Mutations in a minibinder for riboflavin biosynthesis protein RibD

The binder covers a surface of RibD from Sphingomonadaceae where mostly hydrophobic strand residues lie among loops carrying polar and charged groups. It is a 69-residue minibinder with two helices. All structures and binding outcomes here are computed, with no experimental affinity data behind them.

Target sequence: MGRMIVEAATSIDGYWVDAEGVSVFPIDAQRRARMVARLSQSCGAVVMSAKAFAAAGEPDWYADNYELQVPIFVVTERVPVPAPRENARLRFHFLPDFASALAAAEREAGDKAVLVIGGARTVTAALSTGRTDEIWLHVMARTLGRGAPLFDEDMPFADYFVSEMENTPSAVHMRLERRCQA

Starting design, the first lead: MIDIEDVKNKKDFLEFLEQLAEEFLDQLDDAKEIVIENGFGDDPIARFLIEQEREIRRILREIRRAKRR

The two are predicted to dock like this:
């Protein structure tokens, strides 16, 4: 079974959505291209929240434009109608809960990585498995003051170290890897 | 300096980010001194370092604002 990678974004003061419910996640794939290029050969499946899926605006956008042309598992109780456009590599699966979506994504990915893209609930669910090998965290250069927190009172970093870091004008981008136990 | 594994809560996280920004500023100061000492003060690299310092100081202000709340 391959690695599980969680990708998430937060404001400096810990919010993943603002007061209007708009996500701070850097949706522009070009701003993530360096990180995503590493996954193009090693990622076998994506798990995403319904909010992350909707952020593209047009469901048909993924088949032609998403950098990771792999199966996508969307955590939702609502299957979209009409069904989004698919191709031979990028197919959608809509499942009602995170555990079902993750299990299906792991079966599909085999020895390749699973990328979990989330809002707070999906990130929390992934971290609660105890099997998250990497956290890719985008700290956006904004202080929101209010919104929905990405993490509750306890931060999930105890077993992780920063393995890579990049500053852009919009964010600090960190790759956190889980330590091997001594 | 706080490592990420020692970050337990929001206060620790803001401390971590502040220390990270301050370390970047120290590195930028060192780089600027080297550039000037070697006669490249008019080179585009010097302007780039000054611009980077401005951006990190802006981020640092945002972190400090968040800590005051």
């Amino acid at each position: 079974m391959g690695r599980m990678i969680v990708e998430a974004a937060t404001s400096i003061d810990g919010y993943w959505v603002d007061a209007e419910g708009v996500s701070v996640f850097p949706i522009d794939a070009q701003r993530r291209a360096r990180m995503v290029a590493r996954l193009s050969q090693s990622c076998g499946a994506v798990v995403m929240s319904a909010k992350a899926f909707a952020a593209a605006g047009e469901p048909d956008w993924y088949a032609d434009n998403y950098e990771l042309q792999v199966p996508i598992f969307v955590v939702t109780e609502r299957v979209p109608v009409p069904a989004p456009r698919e191709n031979a590599r990028l197919r959608f699966h809509f499942l009602p809960d995170f555990a079902s979506a993750l299990a299906a994504a792991e079966r599909e990915a085999g020895d390749k990585a699973v990328l979990v893209i989330g809002g707070a609930r999906t990130v929390t669910a992934a971290l609660s498995t105890g099997r998250t090998d990497e956290i890719w965290l985008h700290v956006m250069a904004r202080t929101l003051g209010r919104g929905a927190p990405l993490f509750d009172e306890d931060m999930p970093f105890a077993d992780y170290f920063v393995s890579e870091m990049e500053n852009t004008p919009s964010a600090v981008h960190m790759r956190l890897e889980r330590r091997c136990q001594a | 300096m706080i490592d990420i594994e020692d970050v337990k809560n929001k206060k620790d996280f803001l401390e971590f980010l502040e220390q990270l920004a301050e370390e970047f500023l120290d590195q930028l100061d060192d780089a600027k001194e080297i550039v000037i000492e070697n006669g490249f003060g008019d080179d585009p690299i010097a302007r780039f370092l000054i611009e980077q310092e401005r951006e990190i100081r802006r981020i640092l202000r945002e972190i400090r604002r968040a800590k005051r709340r």

1. Would I to T at position 4 and F to Y at position 13 hurt binding? In the first helix, I4 rests on target F157, F161, V162 and L176, and F13 on L137, V139 and F157. Yes, they are predicted to hurt badly. No reliable pose emerges. Both mutations put hydroxyls into greasy surroundings, so either could be responsible.

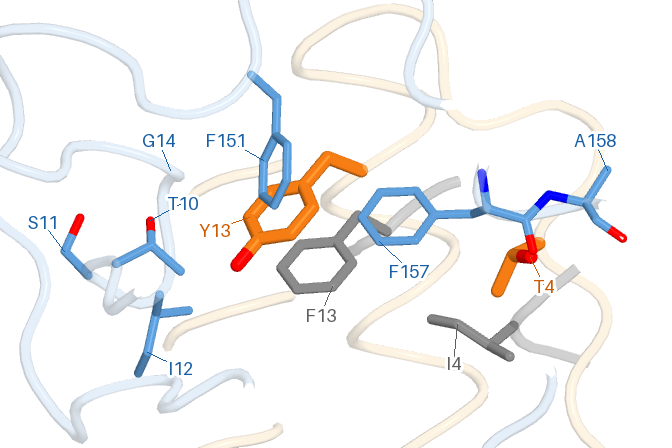
F to Y at 13 and I to T at 4 near target I12, F151 and F157, with old side chains gray, new ones orange and target residues blue. Here and below, any dashes link polar atoms that lie close in one sampled model; only those that persist from model to model count as bonds in the text.

2. What would you anticipate from E to D at position 5 and K to T at position 10? The binder's E5 touches target A158 and forms a salt bridge with R179, while K10 lies against D13 and hydrogen-bonds to its backbone. A steep decline in predicted binding. The model cannot place this variant confidently, perhaps because the shorter side chains fall short of their partners.

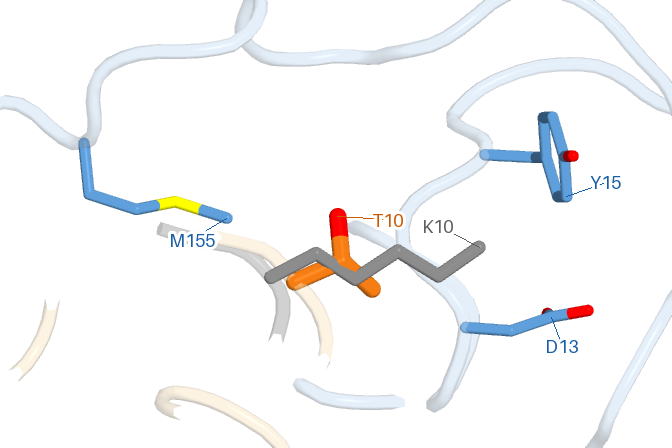
K to T at 10, overlaid on the earlier pose, with target D13, Y15 and M155.

3. Is L to A at position 17 affinity-enhancing, reducing or neutral? This first-helix leucine only grazes target I12 and V139. Strongly reducing, by prediction. The pose becomes uncertain. Such light contacts hardly explain this, though leucine may also support the binder's own fold.

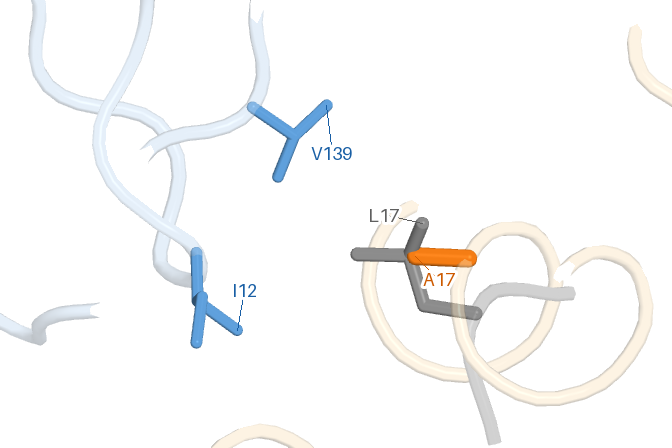
L to A at 17, with target I12 and V139.

4. Are L to D at position 17 and L to N at position 20 expected to raise or lower affinity? The binder's L17 brushes target I12 and V139, and L20 leans on M165. They are expected to lower it greatly. No dependable complex appears, plausibly because charged and polar groups are costly to bury against hydrophobic residues.

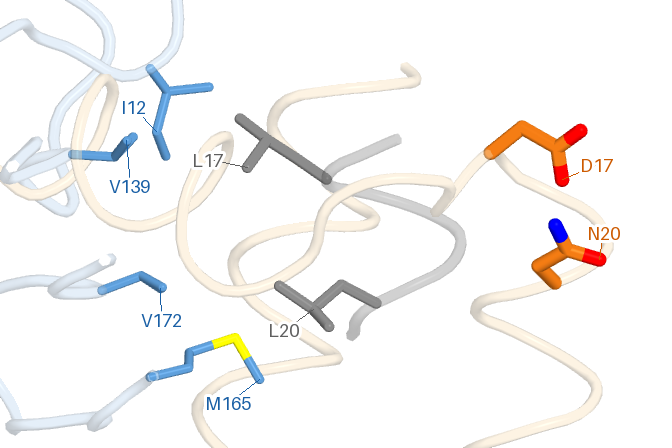
L to D at 17 and L to N at 20, overlaid on the earlier pose, with target I12, V139, M165 and V172.

5. How do F to W at position 13 and E to Q at position 62 alter the interaction? The binder's F13 sits on target L137, V139 and F157, while E62, in the second helix, hydrogen-bonds to T143. The modelled interaction is enhanced, and this variant becomes the current lead. W13 keeps the old partners, adds M155 and M174, and hydrogen-bonds to the backbone of I12. Q62 contacts I12 and bonds to the backbone of R142. The binder's L17 settles onto I12, while R58 loses its bond to the P169 backbone. Tryptophan's broad ring and NH donor seem well suited here, but either mutation may contribute.

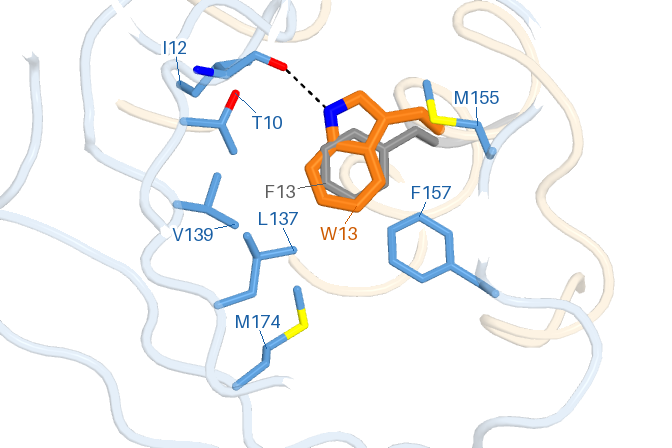
F to W at 13, with target I12, L137, V139, M155, F157 and M174.

6. Does the binder attach better after K to R at position 10? The lysine lies against target D13 and bonds to its backbone. No, it is predicted to attach about as before, and the current lead stays. Arginine only skims D13 and M155, and the binder's E55 leaves P169. The lysine's hydrogen bond appears dispensable, at least with a long, positive replacement.

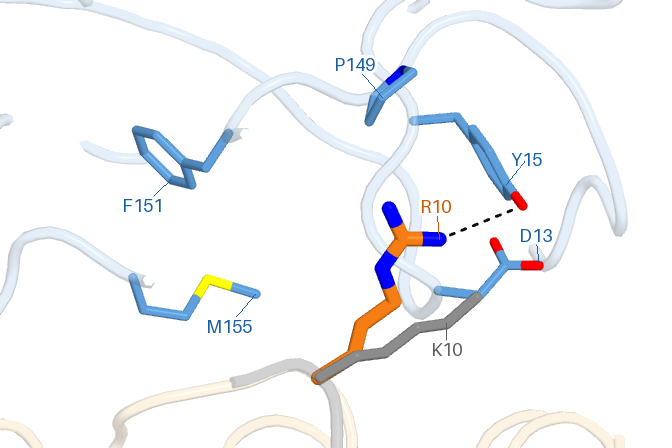
K to R at 10, with target D13, Y15 and M155.

7. Would I to L at position 4 and L to I at position 17 hurt binding? The binder's I4 covers target F157, F161, V162 and L176, and L17 covers I12 and V139. Yes, they are predicted to hurt. L4 gives up F161 but forms a backbone hydrogen bond with Y160, and I17 merely brushes M174. The binder's first two residues gain contacts with F161 and V162, while E5 loses A158 and R179, and V7 loses M155. Both mutations preserve hydrophobicity, so side-chain shape probably matters.

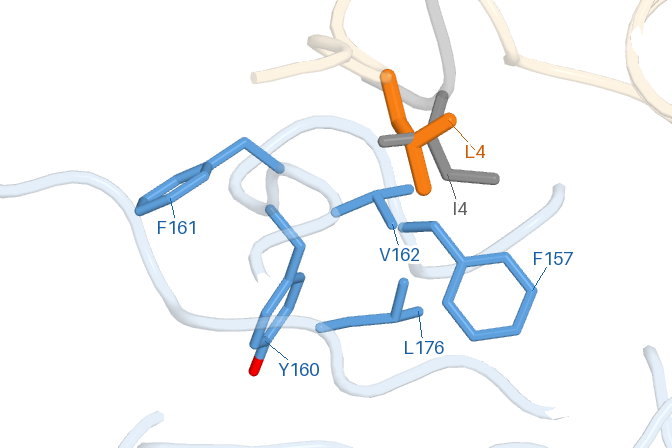
I to L at 4, with target F157, Y160, F161, V162 and L176.

8. What would you anticipate from E to I at position 5 with K to R at position 10? The binder's E5 touches target A158 and pairs with R179, and K10 bonds to the D13 backbone. A sharp predicted decline. No trustworthy pose is found. Since arginine alone is tolerated, suspicion falls on position 5, where isoleucine cannot form the salt bridge.

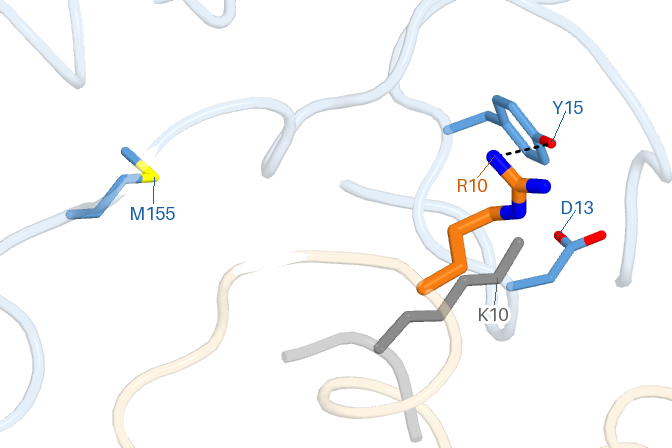
K to R at 10, with target D13, Y15 and M155.

9. How would you categorise L to I at position 17 with Q to R at position 62? The binder's L17 rests on target I12 and V139, while Q62 touches I12 and bonds to the R142 backbone. Strongly affinity-reducing, as computed. The placement is unreliable. Arginine might be repelled by R142, but isoleucine at 17 also appears in the weaker variant 7, so the cause is unresolved.

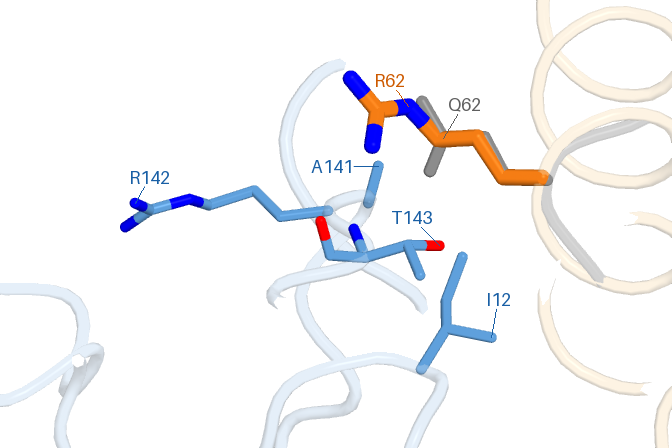
Q to R at 62, overlaid on the earlier pose, with target I12, R142 and T143.

10. Are L to A at position 20 and E to F at position 55 expected to raise or lower affinity? The binder's L20 leans on target M165, and E55, in the second helix, on P169. They are expected to raise it, making this the current lead. A20 has no lasting contact, whereas F55 spreads across A141, N167, P169, S170, A171 and V172. The binder's R58 regains the P169 backbone, and I59 meets I12 as L17 leaves it. An aromatic ring probably covers this largely uncharged patch better than glutamate, although neither mutation is tested alone.

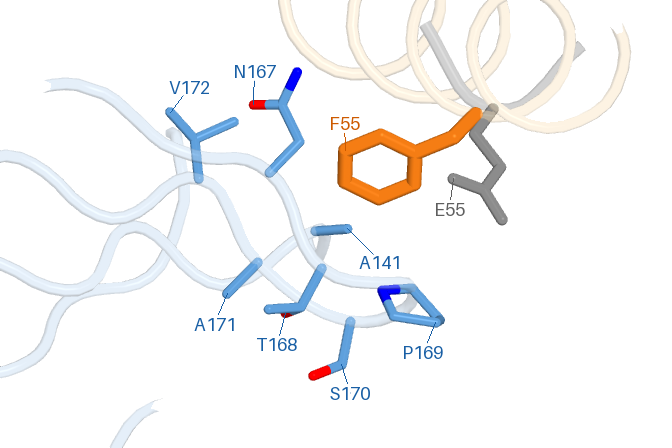
E to F at 55, with target A141, N167, P169, S170, A171 and V172.

11. How do I to V at position 4 and Q to L at position 52 alter the interaction? The binder's I4 contacts target F157, F161, V162 and L176, while Q52, in the second helix, just reaches N167. The modelled interaction is greatly diminished. No convincing pose remains. Valine may underfill its patch, or leucine may suit polar N167 poorly.

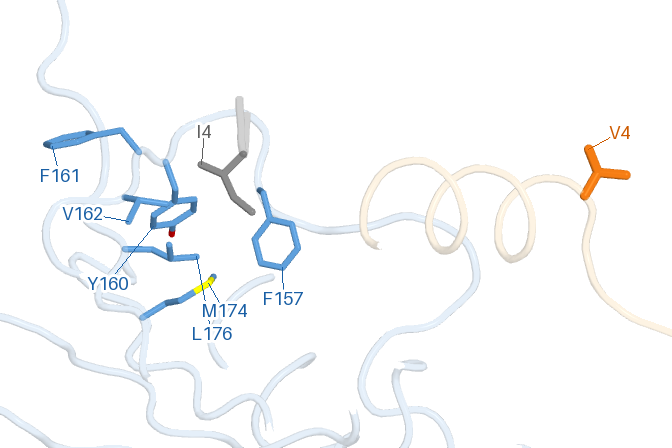
I to V at 4, overlaid on the earlier pose, with target F157, F161, V162 and L176.

12. Does the binder attach better after R to E at position 69? This terminal arginine forms a salt bridge with target D13. No, predicted attachment is about the same, so the current lead stands. Glutamate makes no persistent contact. A salt bridge from a presumably mobile, exposed chain end seems to add little.

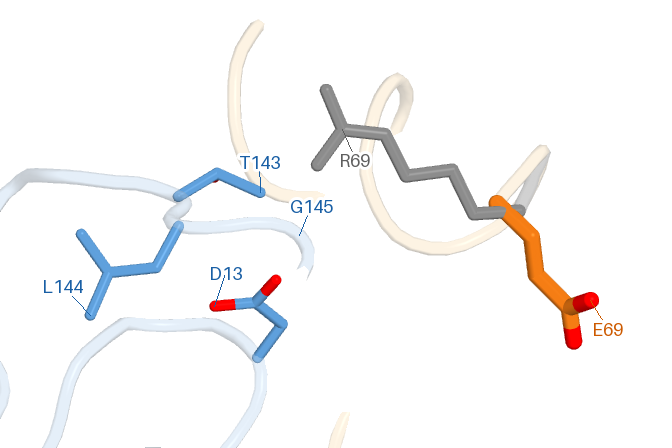
R to E at 69, with target D13, T143, L144 and G145.

13. Would N to V at position 9 hurt binding? This first-helix asparagine makes only glancing contact with target E153 and M155. No, it is predicted to help, and the variant becomes the current lead. V9 nestles against F151 and E153, and the pose shifts. The binder's K8 forms a salt bridge with D154, W13 reaches T10, and I4 leaves F157, F161 and V162. The new hydrophobic contact and ion pair may outweigh both that loss and the approach of the binder's D12 to the like-charged D154.

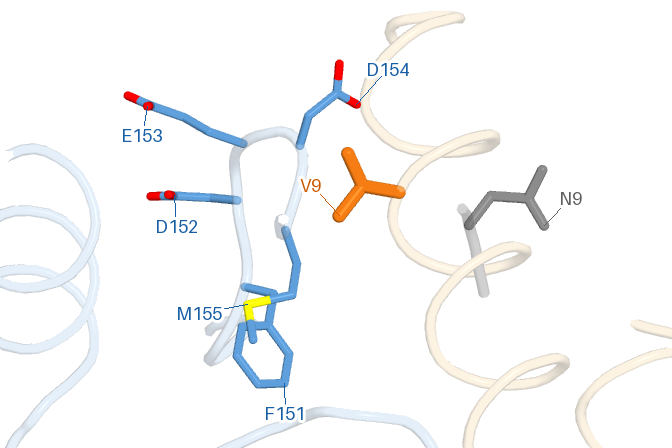
N to V at 9, with target F151, E153, D154 and M155.

14. What would you anticipate from A to I at position 21? This first-helix alanine scarcely reaches target M165. Essentially no change in predicted binding, so the alanine stays. Isoleucine does contact V172, but the extra packing is perhaps too peripheral to matter.

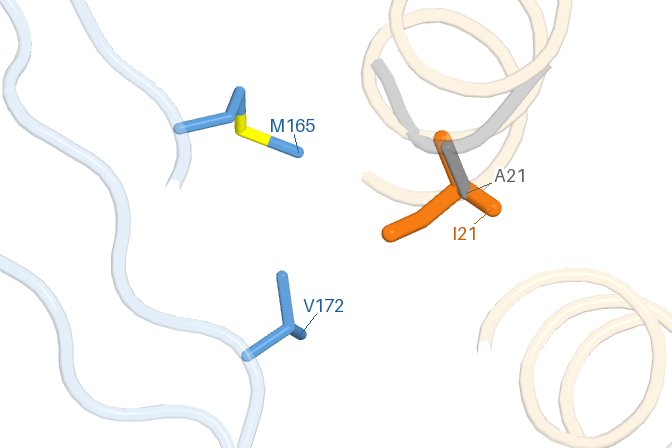
A to I at 21, with target M165 and V172.

15. How would you categorise D to G at position 3 with F to Y at position 24? The binder's D3, in a loop, has no regular target partner, while F24, in the first helix, lies on M165 and N167. Affinity-neutral, by prediction, so neither is kept. G3 stays clear of the target. Y24 still rests on M165 and bonds to its backbone but loses N167, possibly an even trade.

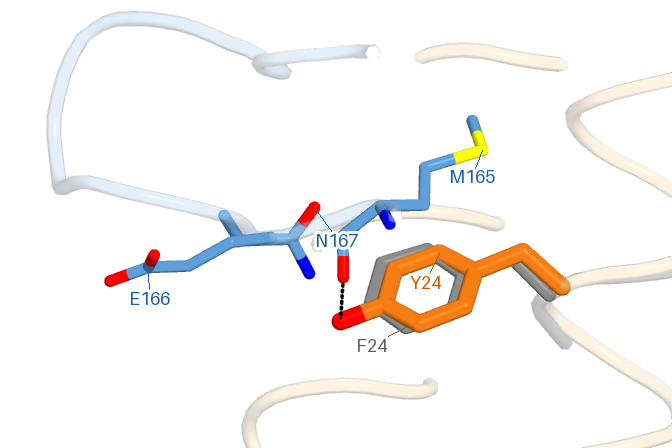
F to Y at 24, with target M165, E166 and N167.

The best design overall is variant 13, with a confidently modelled interface and far better predicted binding than the start. It carries N to V at position 9, F to W at position 13, L to A at position 20, E to F at position 55 and E to Q at position 62.

Final design: MIDIEDVKVKKDWLEFLEQAAEEFLDQLDDAKEIVIENGFGDDPIARFLIEQERFIRRILRQIRRAKRR

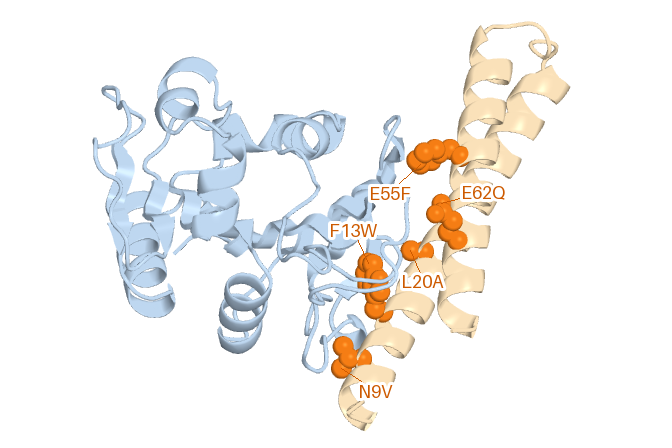
The whole final complex, with the target pale blue, the binder pale orange and the side chains that differ from the start as orange spheres.

For this target, the predictions favor two aromatic anchors, each introduced alongside another mutation. Tryptophan at binder position 13 covers target L137, V139, F151 and F157 and bonds to the I12 backbone, while phenylalanine at 55 covers A141, P169 and V172. They also favor valine at 9 against F151, and leucine at 17, where every variant with a replacement fares worse. In the final model, the binder's F16 lies on F157, V162, M174 and L176, its F24 on M165 and N167, and its I59, Q62 and I63 around I12. Polar support comes from K8 pairing with target D154 and Q52 bonding to N167.

Binder positions 10, 21, 24 and 69 tolerate some change. The predictions discourage polar substitutions on the hydrophobic face of the first helix, and suggest caution with arginine at 62. Variants that alter I4 or E5 also fare poorly, though always with a second mutation and before the pose shifts.